# Substitutions in a minibinder against an FHA domain

The target is the FOG: FHA domain from Gammaproteobacteria.

Target sequence: MPMLAQLIDDVVANKFLLEKREIVIGRHPNCDIQINDIAVSGKHALIEVEQNQYMEGVLDVFISDNGSTNGTFVNDEKVSGRRRLNNNDVVRVAWNAFTFIDGAESTLEKTAYTLDE

Starting binder sequence: SMTEAQFEQMDDYQDALEDFLDDFLEEIREHGGTEEELVLALEAQRLLAELRKRTNQYRRRPNARTRRRFRRALRRLMRVSARLVQAADRSQ

A model of the two together, with the target as the first chain:
Amino acid sequence: MPMLAQLIDDVVANKFLLEKREIVIGRHPNCDIQINDIAVSGKHALIEVEQNQYMEGVLDVFISDNGSTNGTFVNDEKVSGRRRLNNNDVVRVAWNAFTFIDGAESTLEKTAYTLDE
Amino acid sequence: SMTEAQFEQMDDYQDALEDFLDDFLEEIREHGGTEEELVLALEAQRLLAELRKRTNQYRRRPNARTRRRFRRALRRLMRVSARLVQAADRSQ
């Protein structure tokens, strides 16, 4: 199951399972991933989850920016179109950071938290 | 360490946030708001000023201490920002 793991000081603070075909990220309470941050637009970004046409059981995940004030970034590159997410990509909504985890077991080398120090 | 492009993105974020807070406070002045909203917005302005200072220090002298101070300033601002969103939602 693909997910976004929200990072605070390099520690996973929240996990959001991407269980819908369309997931809205934004400040509004009605967003699927709500971010309490005045720098985040009401409907800031859109995630689309699609069944891979060629590989059964494989999901492709895309992100696009919905005309946000402060931008959506993948690995520090501003998203200007529809961008495919790869495992361990860092998604940033304004300055709220998330790691994309595609759900493959071999790609979960990081723990769900990092010890202080 | 942050790249110059990342520092420019941080500058844009700070400018947009400054404009947002100015507009938010003007809205409170003109149409009213809660004391909680006013206090949090003013605190956010103060923390934004601190963040600009720590950002400039980090950009000029990129080391572990300036990075830590920058990250702390950002975290403090984001925490107050979250409280402000919640306070505004409660007043709806």
């Amino acid at each position: 199951m693909p997910m976004l793991a929200q990072l605070i000081d390099d520690v996973v603070a929240n996990k959001f399972l991407l269980e819908k075909r369309e997931i809205v990220i934004g400040r509004h309470p009605n967003c699927d991933i709500q971010i309490n941050d005045i720098a985040v637009s009401g409907k800031h970004a859109l995630i689309e989850v699609e069944q891979n046409q060629y590989m059964e059981g494989v999901l492709d995940v895309f992100i696009s920016d919905n005309g946000s004030t402060n931008g959506t970034f993948v690995n520090d590159e501003k998203v200007s179109g529809r961008r495919r997410l790869n495992n361990n990509d860092v998604v940033r909504v304004a300055w709220n950071a998330f790691t994309f985890i595609d759900g493959a077991e071999s790609t979960l080398e990081k723990t769900a938290y990092t010890l202080d120090e | 360490s942050m790249t110059e492009a990342q520092f420019e993105q941080m500058d844009d974020y700070q400018d947009a946030l400054e404009d947002f807070l100015d507009d938010f406070l003007e809205e409170i002045r003109e149409h009213g708001g809660t004391e909680e909203e006013l206090v949090l917005a003013l605190e956010a302005q103060r923390l934004l000023a601190e963040l600009r200072k720590r950002t400039n220090q980090y950009r000029r002298r990129p080391n572990a201490r300036t990075r830590r101070r920058f990250r702390r300033a950002l975290r403090r601002l984001m925490r107050v920002s979250a409280r402000l969103v919640q306070a505004a939602d409660r007043s709806q």

All structures and outcomes here are computed rather than measured, so read every change in binding as a prediction.

## L17V and R75H

Q: Binder L17 rests against target I38 and A39, and binder R75 forms a salt bridge with target D9. Do L17V and R75H give better affinity than the starting baseline has?

A: No, predicted affinity is poorer. V17 reaches I38 but not A39, and H75 only grazes target I8 and D9. Losing the charge pair probably contributes.

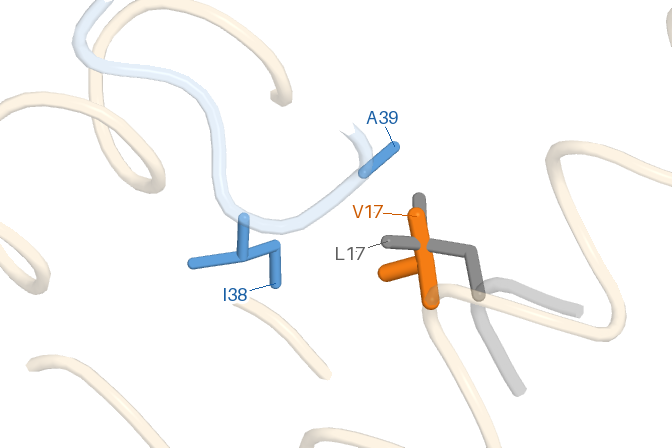
L17V beside target I38 and A39, with the old side chain gray, the new one orange and target residues blue. Here and below, any dashes link polar atoms that lie close in one sampled model; the text follows the consensus of the predictions, so the two can differ.

## L17F and S81A

Q: Binder L17 touches target I38 and A39, while binder S81 hydrogen-bonds to target D37 and the I38 backbone. What is the binding consequence of L17F with S81A?

A: Greatly reduced binding is predicted, with no reliable placement on the target. Alanine lacks serine's bonding hydroxyl and phenylalanine may crowd I38, so either could be responsible.

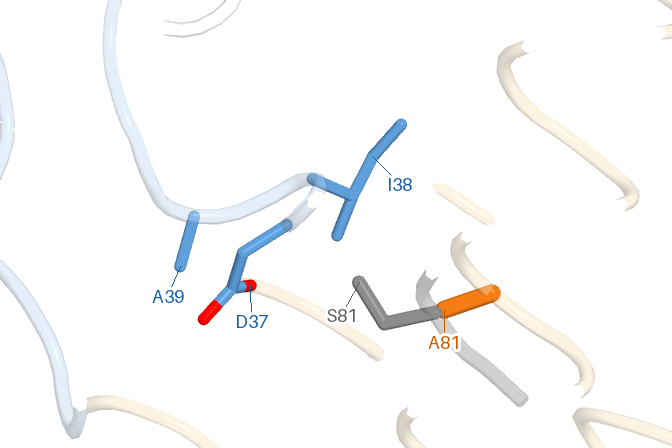
S81A with target D37, I38 and A39.

## A82N and Q86S

Q: Binder A82 sits against target N36, which binder Q86 just brushes. Would A82N with Q86S be a step backward?

A: Yes, predicted binding worsens sharply, and the bound arrangement becomes uncertain. Position 82 may have little room for more than a methyl group.

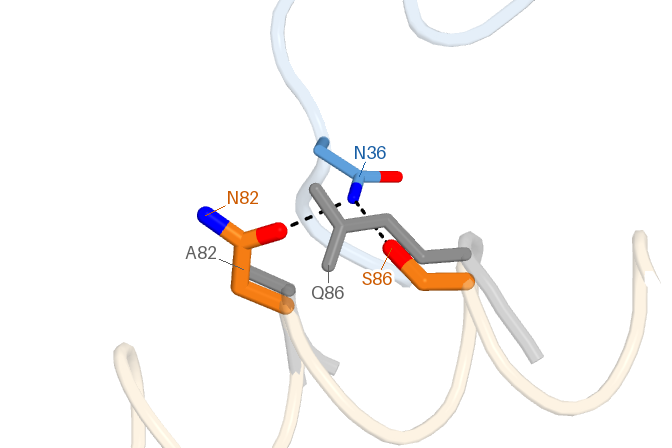
A82N and Q86S near target N36.

## Y13S and R71Y

Q: Binder Y13 lies against target A39 and W95, and binder R71 pairs with target D10. What happens to binding with Y13S and R71Y?

A: Predicted binding decreases greatly, and no dependable complex emerges. Removing an aromatic packing surface and a salt bridge together is the likely cost.

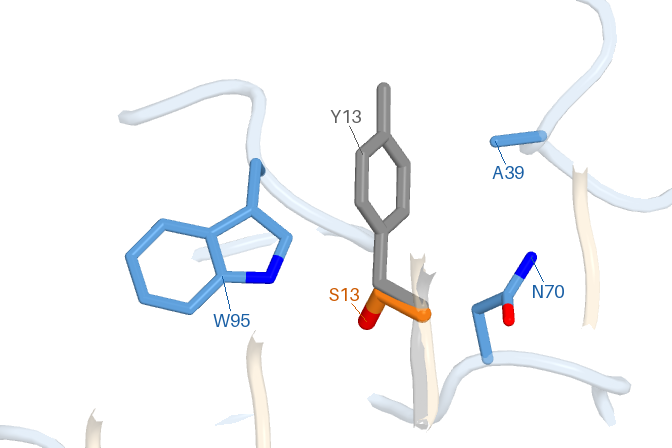
Y13S overlaid on the baseline pose, with target A39, N70 and W95.

## L84W and Q86R

Q: Binder L84 contacts target I38, and binder Q86 skims target N36. In which direction do L84W and Q86R move binding?

A: Upward: predicted binding improves, and both substitutions enter the baseline. W84 still meets I38 and R86 still skims N36, while binder L21 loses contact with I38. These contacts leave the gain unexplained.

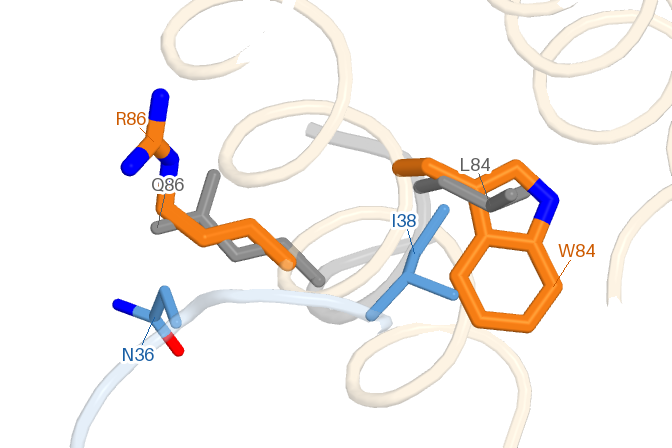
L84W and Q86R with target N36 and I38.

## L74N, R75Y and R86L

Q: Binder L74 touches target W95, binder R75 pairs with target D9, and binder R86 grazes target N36. Do L74N, R75Y and R86L make the binder less sticky?

A: Yes, it is predicted to be much less sticky, and it cannot be placed with confidence. Plausible causes are the polar amide beside W95 and the missing positive charge opposite D9.

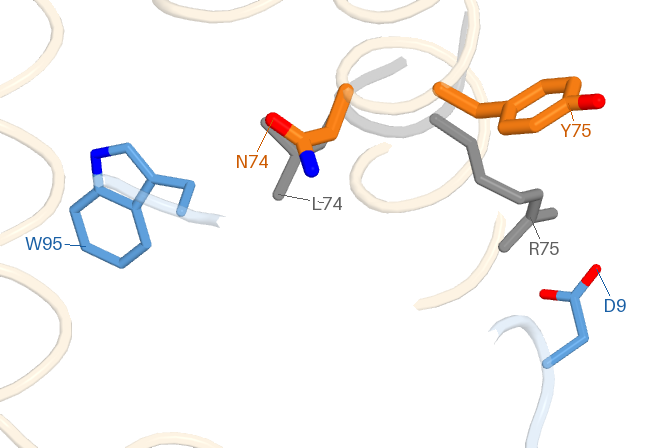
R75Y and L74N with target D9 and W95.

## R75E and R86E

Q: Binder R75 bridges to target D9, and binder R86 lightly meets target N36. Do R75E and R86E improve affinity over the baseline?

A: No, predicted affinity is far poorer. E86 stays marginal, but E75 puts a negative charge close to D9. Turning attraction into repulsion is the likeliest reason.

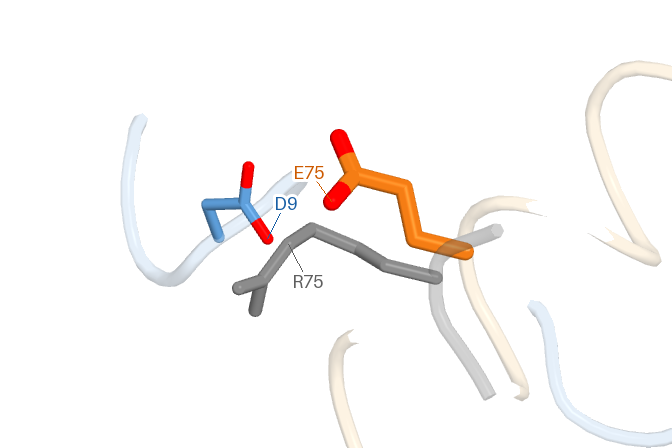
R75E opposite target D9.

## M78K and W84L

Q: Binder M78 brushes target D37, W95 and N96, and binder W84 rests on target I38. How do M78K and W84L affect binding?

A: Modelled binding is greatly reduced. K78 leans on W95 and hydrogen-bonds to its backbone and to N96, while binder L84 and L21 both touch I38. The added bonds may not repay the cost of stripping water from lysine's charge, though losing W84 could also matter.

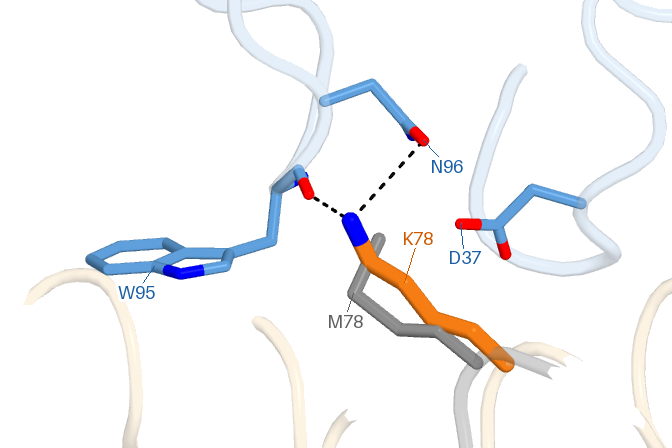
M78K among target D37, W95 and N96.

## F20D and R75K

Q: Binder F20 presses against target I38, and binder R75 pairs with target D9. Would F20D with R75K set the binder back?

A: Yes, predicted binding worsens greatly, leaving no trustworthy bound structure. Lysine keeps the positive charge, so suspicion falls mainly on aspartate facing the nonpolar I38.

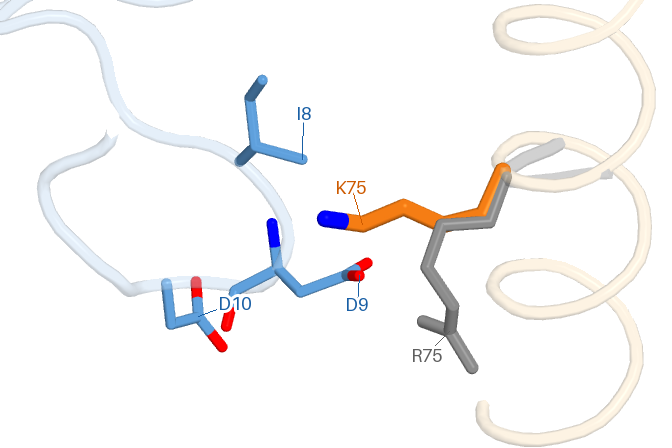
R75K overlaid on the baseline pose, with target I8, D9 and D10.

## M10F and R75W

Q: Binder M10 lies on target W95, and binder R75 bridges to target D9. If M10F and R75W go in, what happens to binding?

A: Computed binding drops steeply, and the binder's position is unresolved. Tryptophan cannot supply the salt bridge, and a rigid phenyl ring may fit W95 less well than flexible methionine.

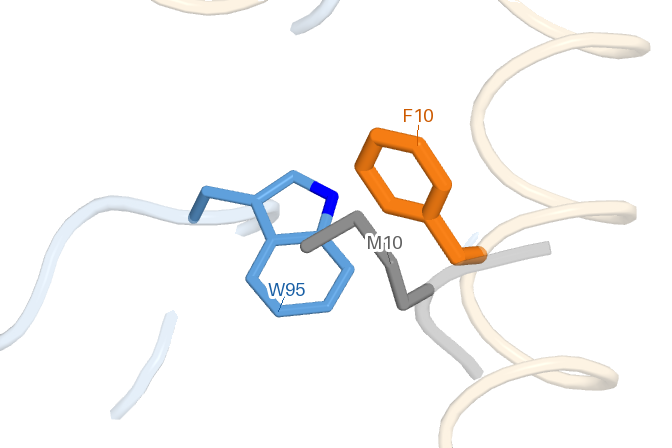
M10F beside target W95.

## L17A and N56R

Q: Binder L17 touches target I38, while binder N56, on helix 2, has no consistent target contact. Which way does binding shift with L17A and N56R?

A: Upward in the prediction, and both substitutions join the baseline. A17 retains I38, and R56 finds no steady partner. Binder Y13 gains packing and a hydrogen bond with target D37, and binder F20 reaches target R27. A smaller residue at 17 may let these helix 1 neighbours settle closer.

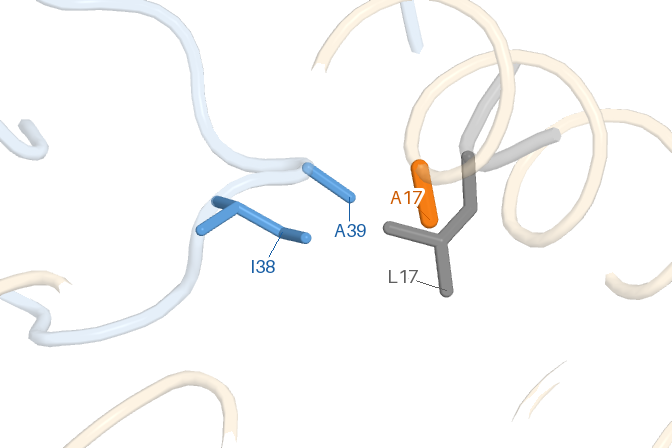
L17A with target I38 and A39.

## M78H, W84Y and R86L

Q: Binder M78 skims target N36, D37, W95 and N96; binder W84 contacts target I38; binder R86 grazes N36. Does stickiness fall with M78H, W84Y and R86L?

A: Yes, predicted stickiness falls a long way. H78 hydrogen-bonds to D37, but Y84 hardly reaches I38 and L86 makes no lasting contact. Binder S81 also loses packing against I38, and binder V85 against D37, suggesting that helix 3 sits less snugly.

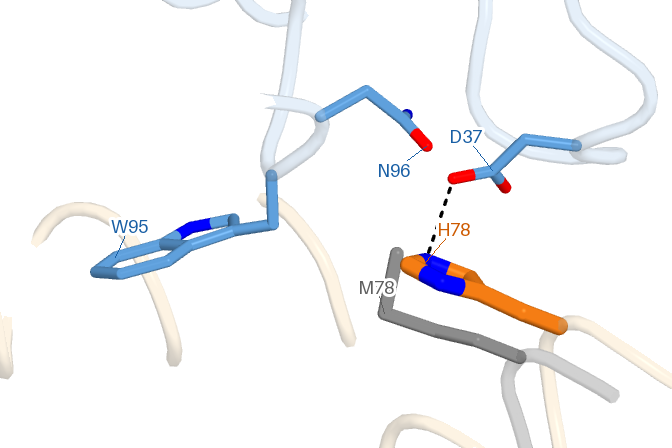
M78H with target D37, W95 and N96.

## W84L, A88I and D89Y

Q: Binder W84 meets target I38, binder A88 has no steady partner, and binder D89 touches target P29 and hydrogen-bonds to target Q34. Do W84L, A88I and D89Y give better affinity than the baseline has?

A: Yes, predicted affinity is better, and all three carry forward. L84 keeps the I38 contact, I88 remains unengaged, and Y89 spreads across target R27, H28 and P29. That broad ring contact plausibly drives the gain, although it is not tested alone.

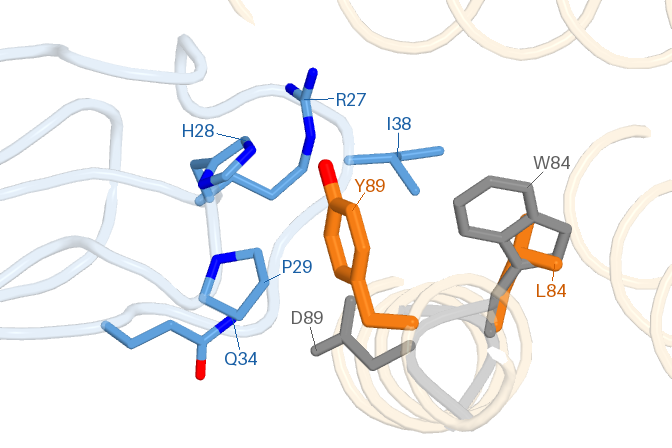
D89Y and W84L with target R27, H28, P29, Q34 and I38.

## M2Q, D12H and A17S

Q: Binder M2 touches target W95, binder D12 brushes target N70, and binder A17 sits against target I38. What do M2Q, D12H and A17S mean for binding?

A: Reduced binding is predicted. Q2 leaves W95 and only skims target D76, while H12 and S17 keep the old partners. Binder Y13 loses target D37, and binder A16 loses target A39. Polar groups at 2 and 17 probably suit these nonpolar surfaces poorly.

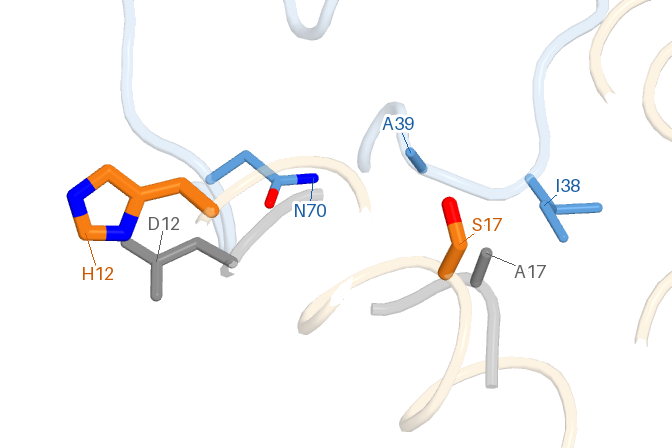
A17S and D12H with target I38, A39 and N70.

## Q9F, V85E and Y89K

Q: Binder Q9 contacts target F73 and W95 and hydrogen-bonds to target R92. Binder V85 nestles among target R27, N36, D37 and I38, and binder Y89 covers target R27 to P29. Would Q9F, V85E and Y89K be a step backward?

A: Yes, a large one in predicted binding, with no credible docking. Glutamate near D37 and lysine near R27 could each meet repulsion, and phenylalanine cannot replace glutamine's hydrogen bond.

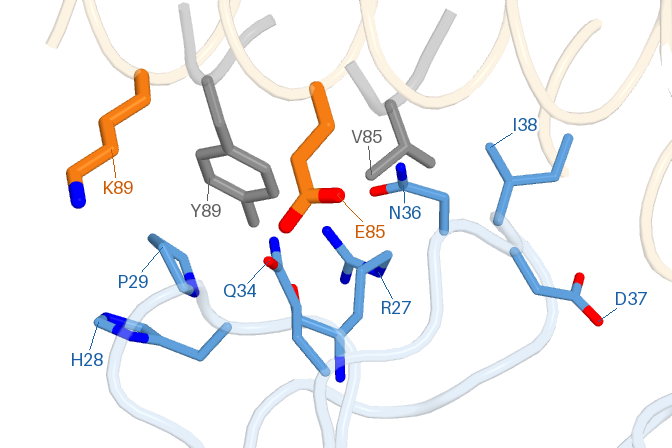
V85E and Y89K with target R27, H28, P29, Q34, N36, D37 and I38.

## A17Y and V85L

Q: Binder A17 touches target I38, and binder V85 meets target R27, N36, D37 and I38. What happens on introducing A17Y and V85L?

A: Predicted binding decreases. L85 keeps valine's partners, and Y17 hydrogen-bonds to D37 while contacting target D37 to A39. However, binder L21 and L84 lose I38, and binder F20 loses R27. The extra bulk may displace useful neighbours.

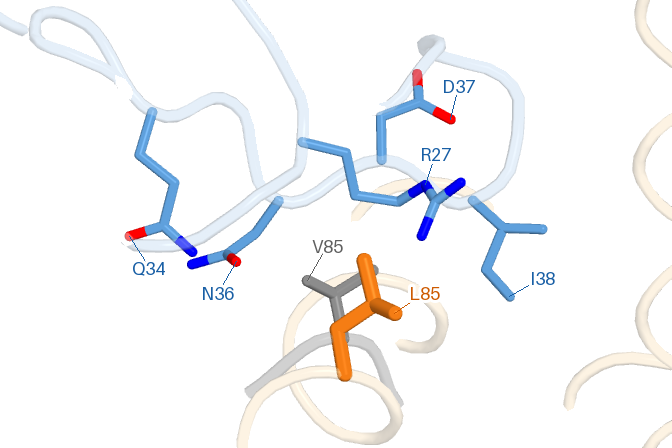
V85L among target R27, Q34, N36, D37 and I38.

## A16L and Y89L

Q: Binder A16 contacts target A39 and T69, and binder Y89 lies across target R27, H28 and P29. In which direction do A16L and Y89L take binding?

A: Downward: modelled binding deteriorates. L16 keeps the same partners, but L89 reaches only P29, and binder Y13 loses a backbone hydrogen bond with target N70. Leucine seems to cover the P29 loop less well than tyrosine, and it may also crowd position 16.

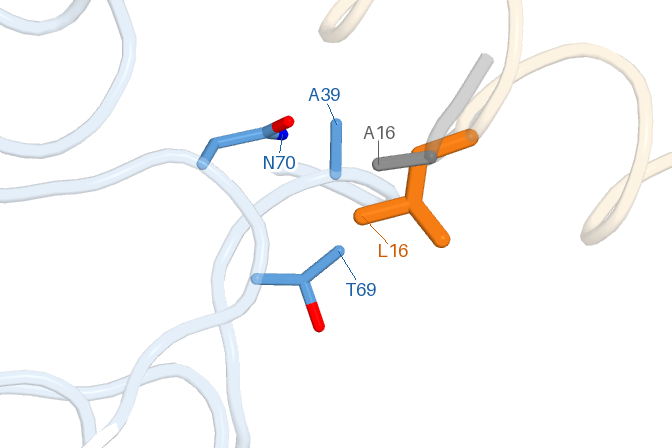
A16L with target A39, T69 and N70.

## A17L and Y89E

Q: Binder A17 rests on target I38, and binder Y89 on target R27, H28 and P29. Is the binder less sticky with A17L and Y89E?

A: Yes, it is expected to be far less sticky. L17 adds target A39, but binder Y13 loses its bonds to target D37 and N70. E89 keeps P29 and hydrogen-bonds to target Q34, giving up R27 and H28. The substitutions appear to undo earlier gains in fit.

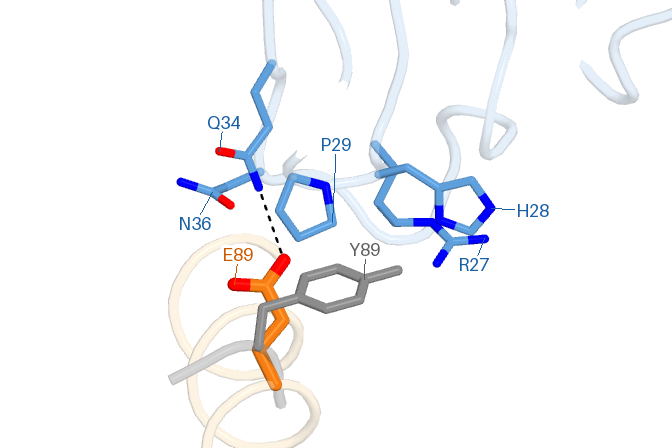
Y89E with target R27, H28, P29, Q34 and N36.

## A17Y and R86Q

Q: Binder A17 contacts target I38, and binder R86 grazes target N36. Do A17Y and R86Q beat the baseline's affinity?

A: No, computed affinity is far poorer. Y17 touches only I38, and Q86 remains peripheral. Binder Y13, A16 and F20 lose packing against target D37, A39 and R27, respectively. Bulk at 17 may again disturb helix 1, though R86Q could share the cost.

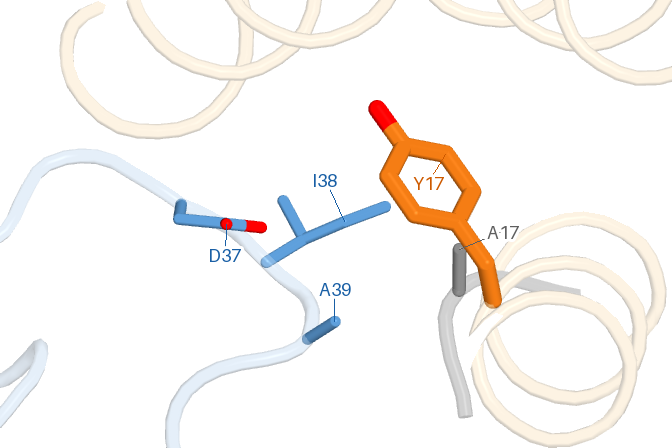
A17Y with target D37, I38 and A39.

## The resulting design and what the target wants

The best design overall is the W84L, A88I and D89Y variant, predicted to bind far better than the start. It carries L17A, N56R, Q86R, A88I and D89Y, with position 84 back at leucine.

Final binder sequence: SMTEAQFEQMDDYQDAAEDFLDDFLEEIREHGGTEEELVLALEAQRLLAELRKRTRQYRRRPNARTRRRFRRALRRLMRVSARLVRAIYRSQ

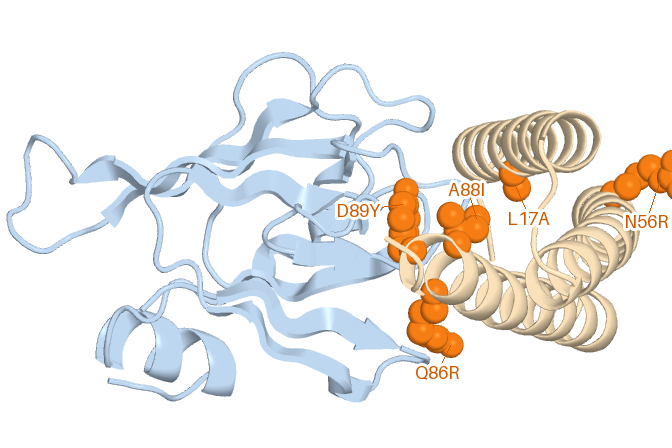
The final complex, with the target pale blue, the binder pale orange and side chains that differ from the start as orange spheres.

The predictions favor a binder whose first and third helices surround target I38 with nonpolar side chains, here A17, F20, L21, L84 and V85. Alanine looks best at 17, while either leucine or tryptophan can serve at 84. Binder M2, Q9, M10 and Y13 gather around target W95, and a tyrosine at binder position 89 covers target R27 to P29. Small residues appear to suit binder positions 16 and 82.

The favored polar links join binder R75 to target D9, binder S81 to the target I38 backbone, binder Y13 to target D37 and N70, and binder Q9 to target R92. Binder R56, R86 and I88 are retained without a clear interface role.

In the binder, the predictions argue against replacing R75, adding bulk or polarity at 17, placing charge at 20, 78 or 85, and removing the rings at 13 or 89. Because every variant combines substitutions, these preferences are inferences. They also suggest that a new hydrogen bond is a poor trade when it disturbs the surrounding packing.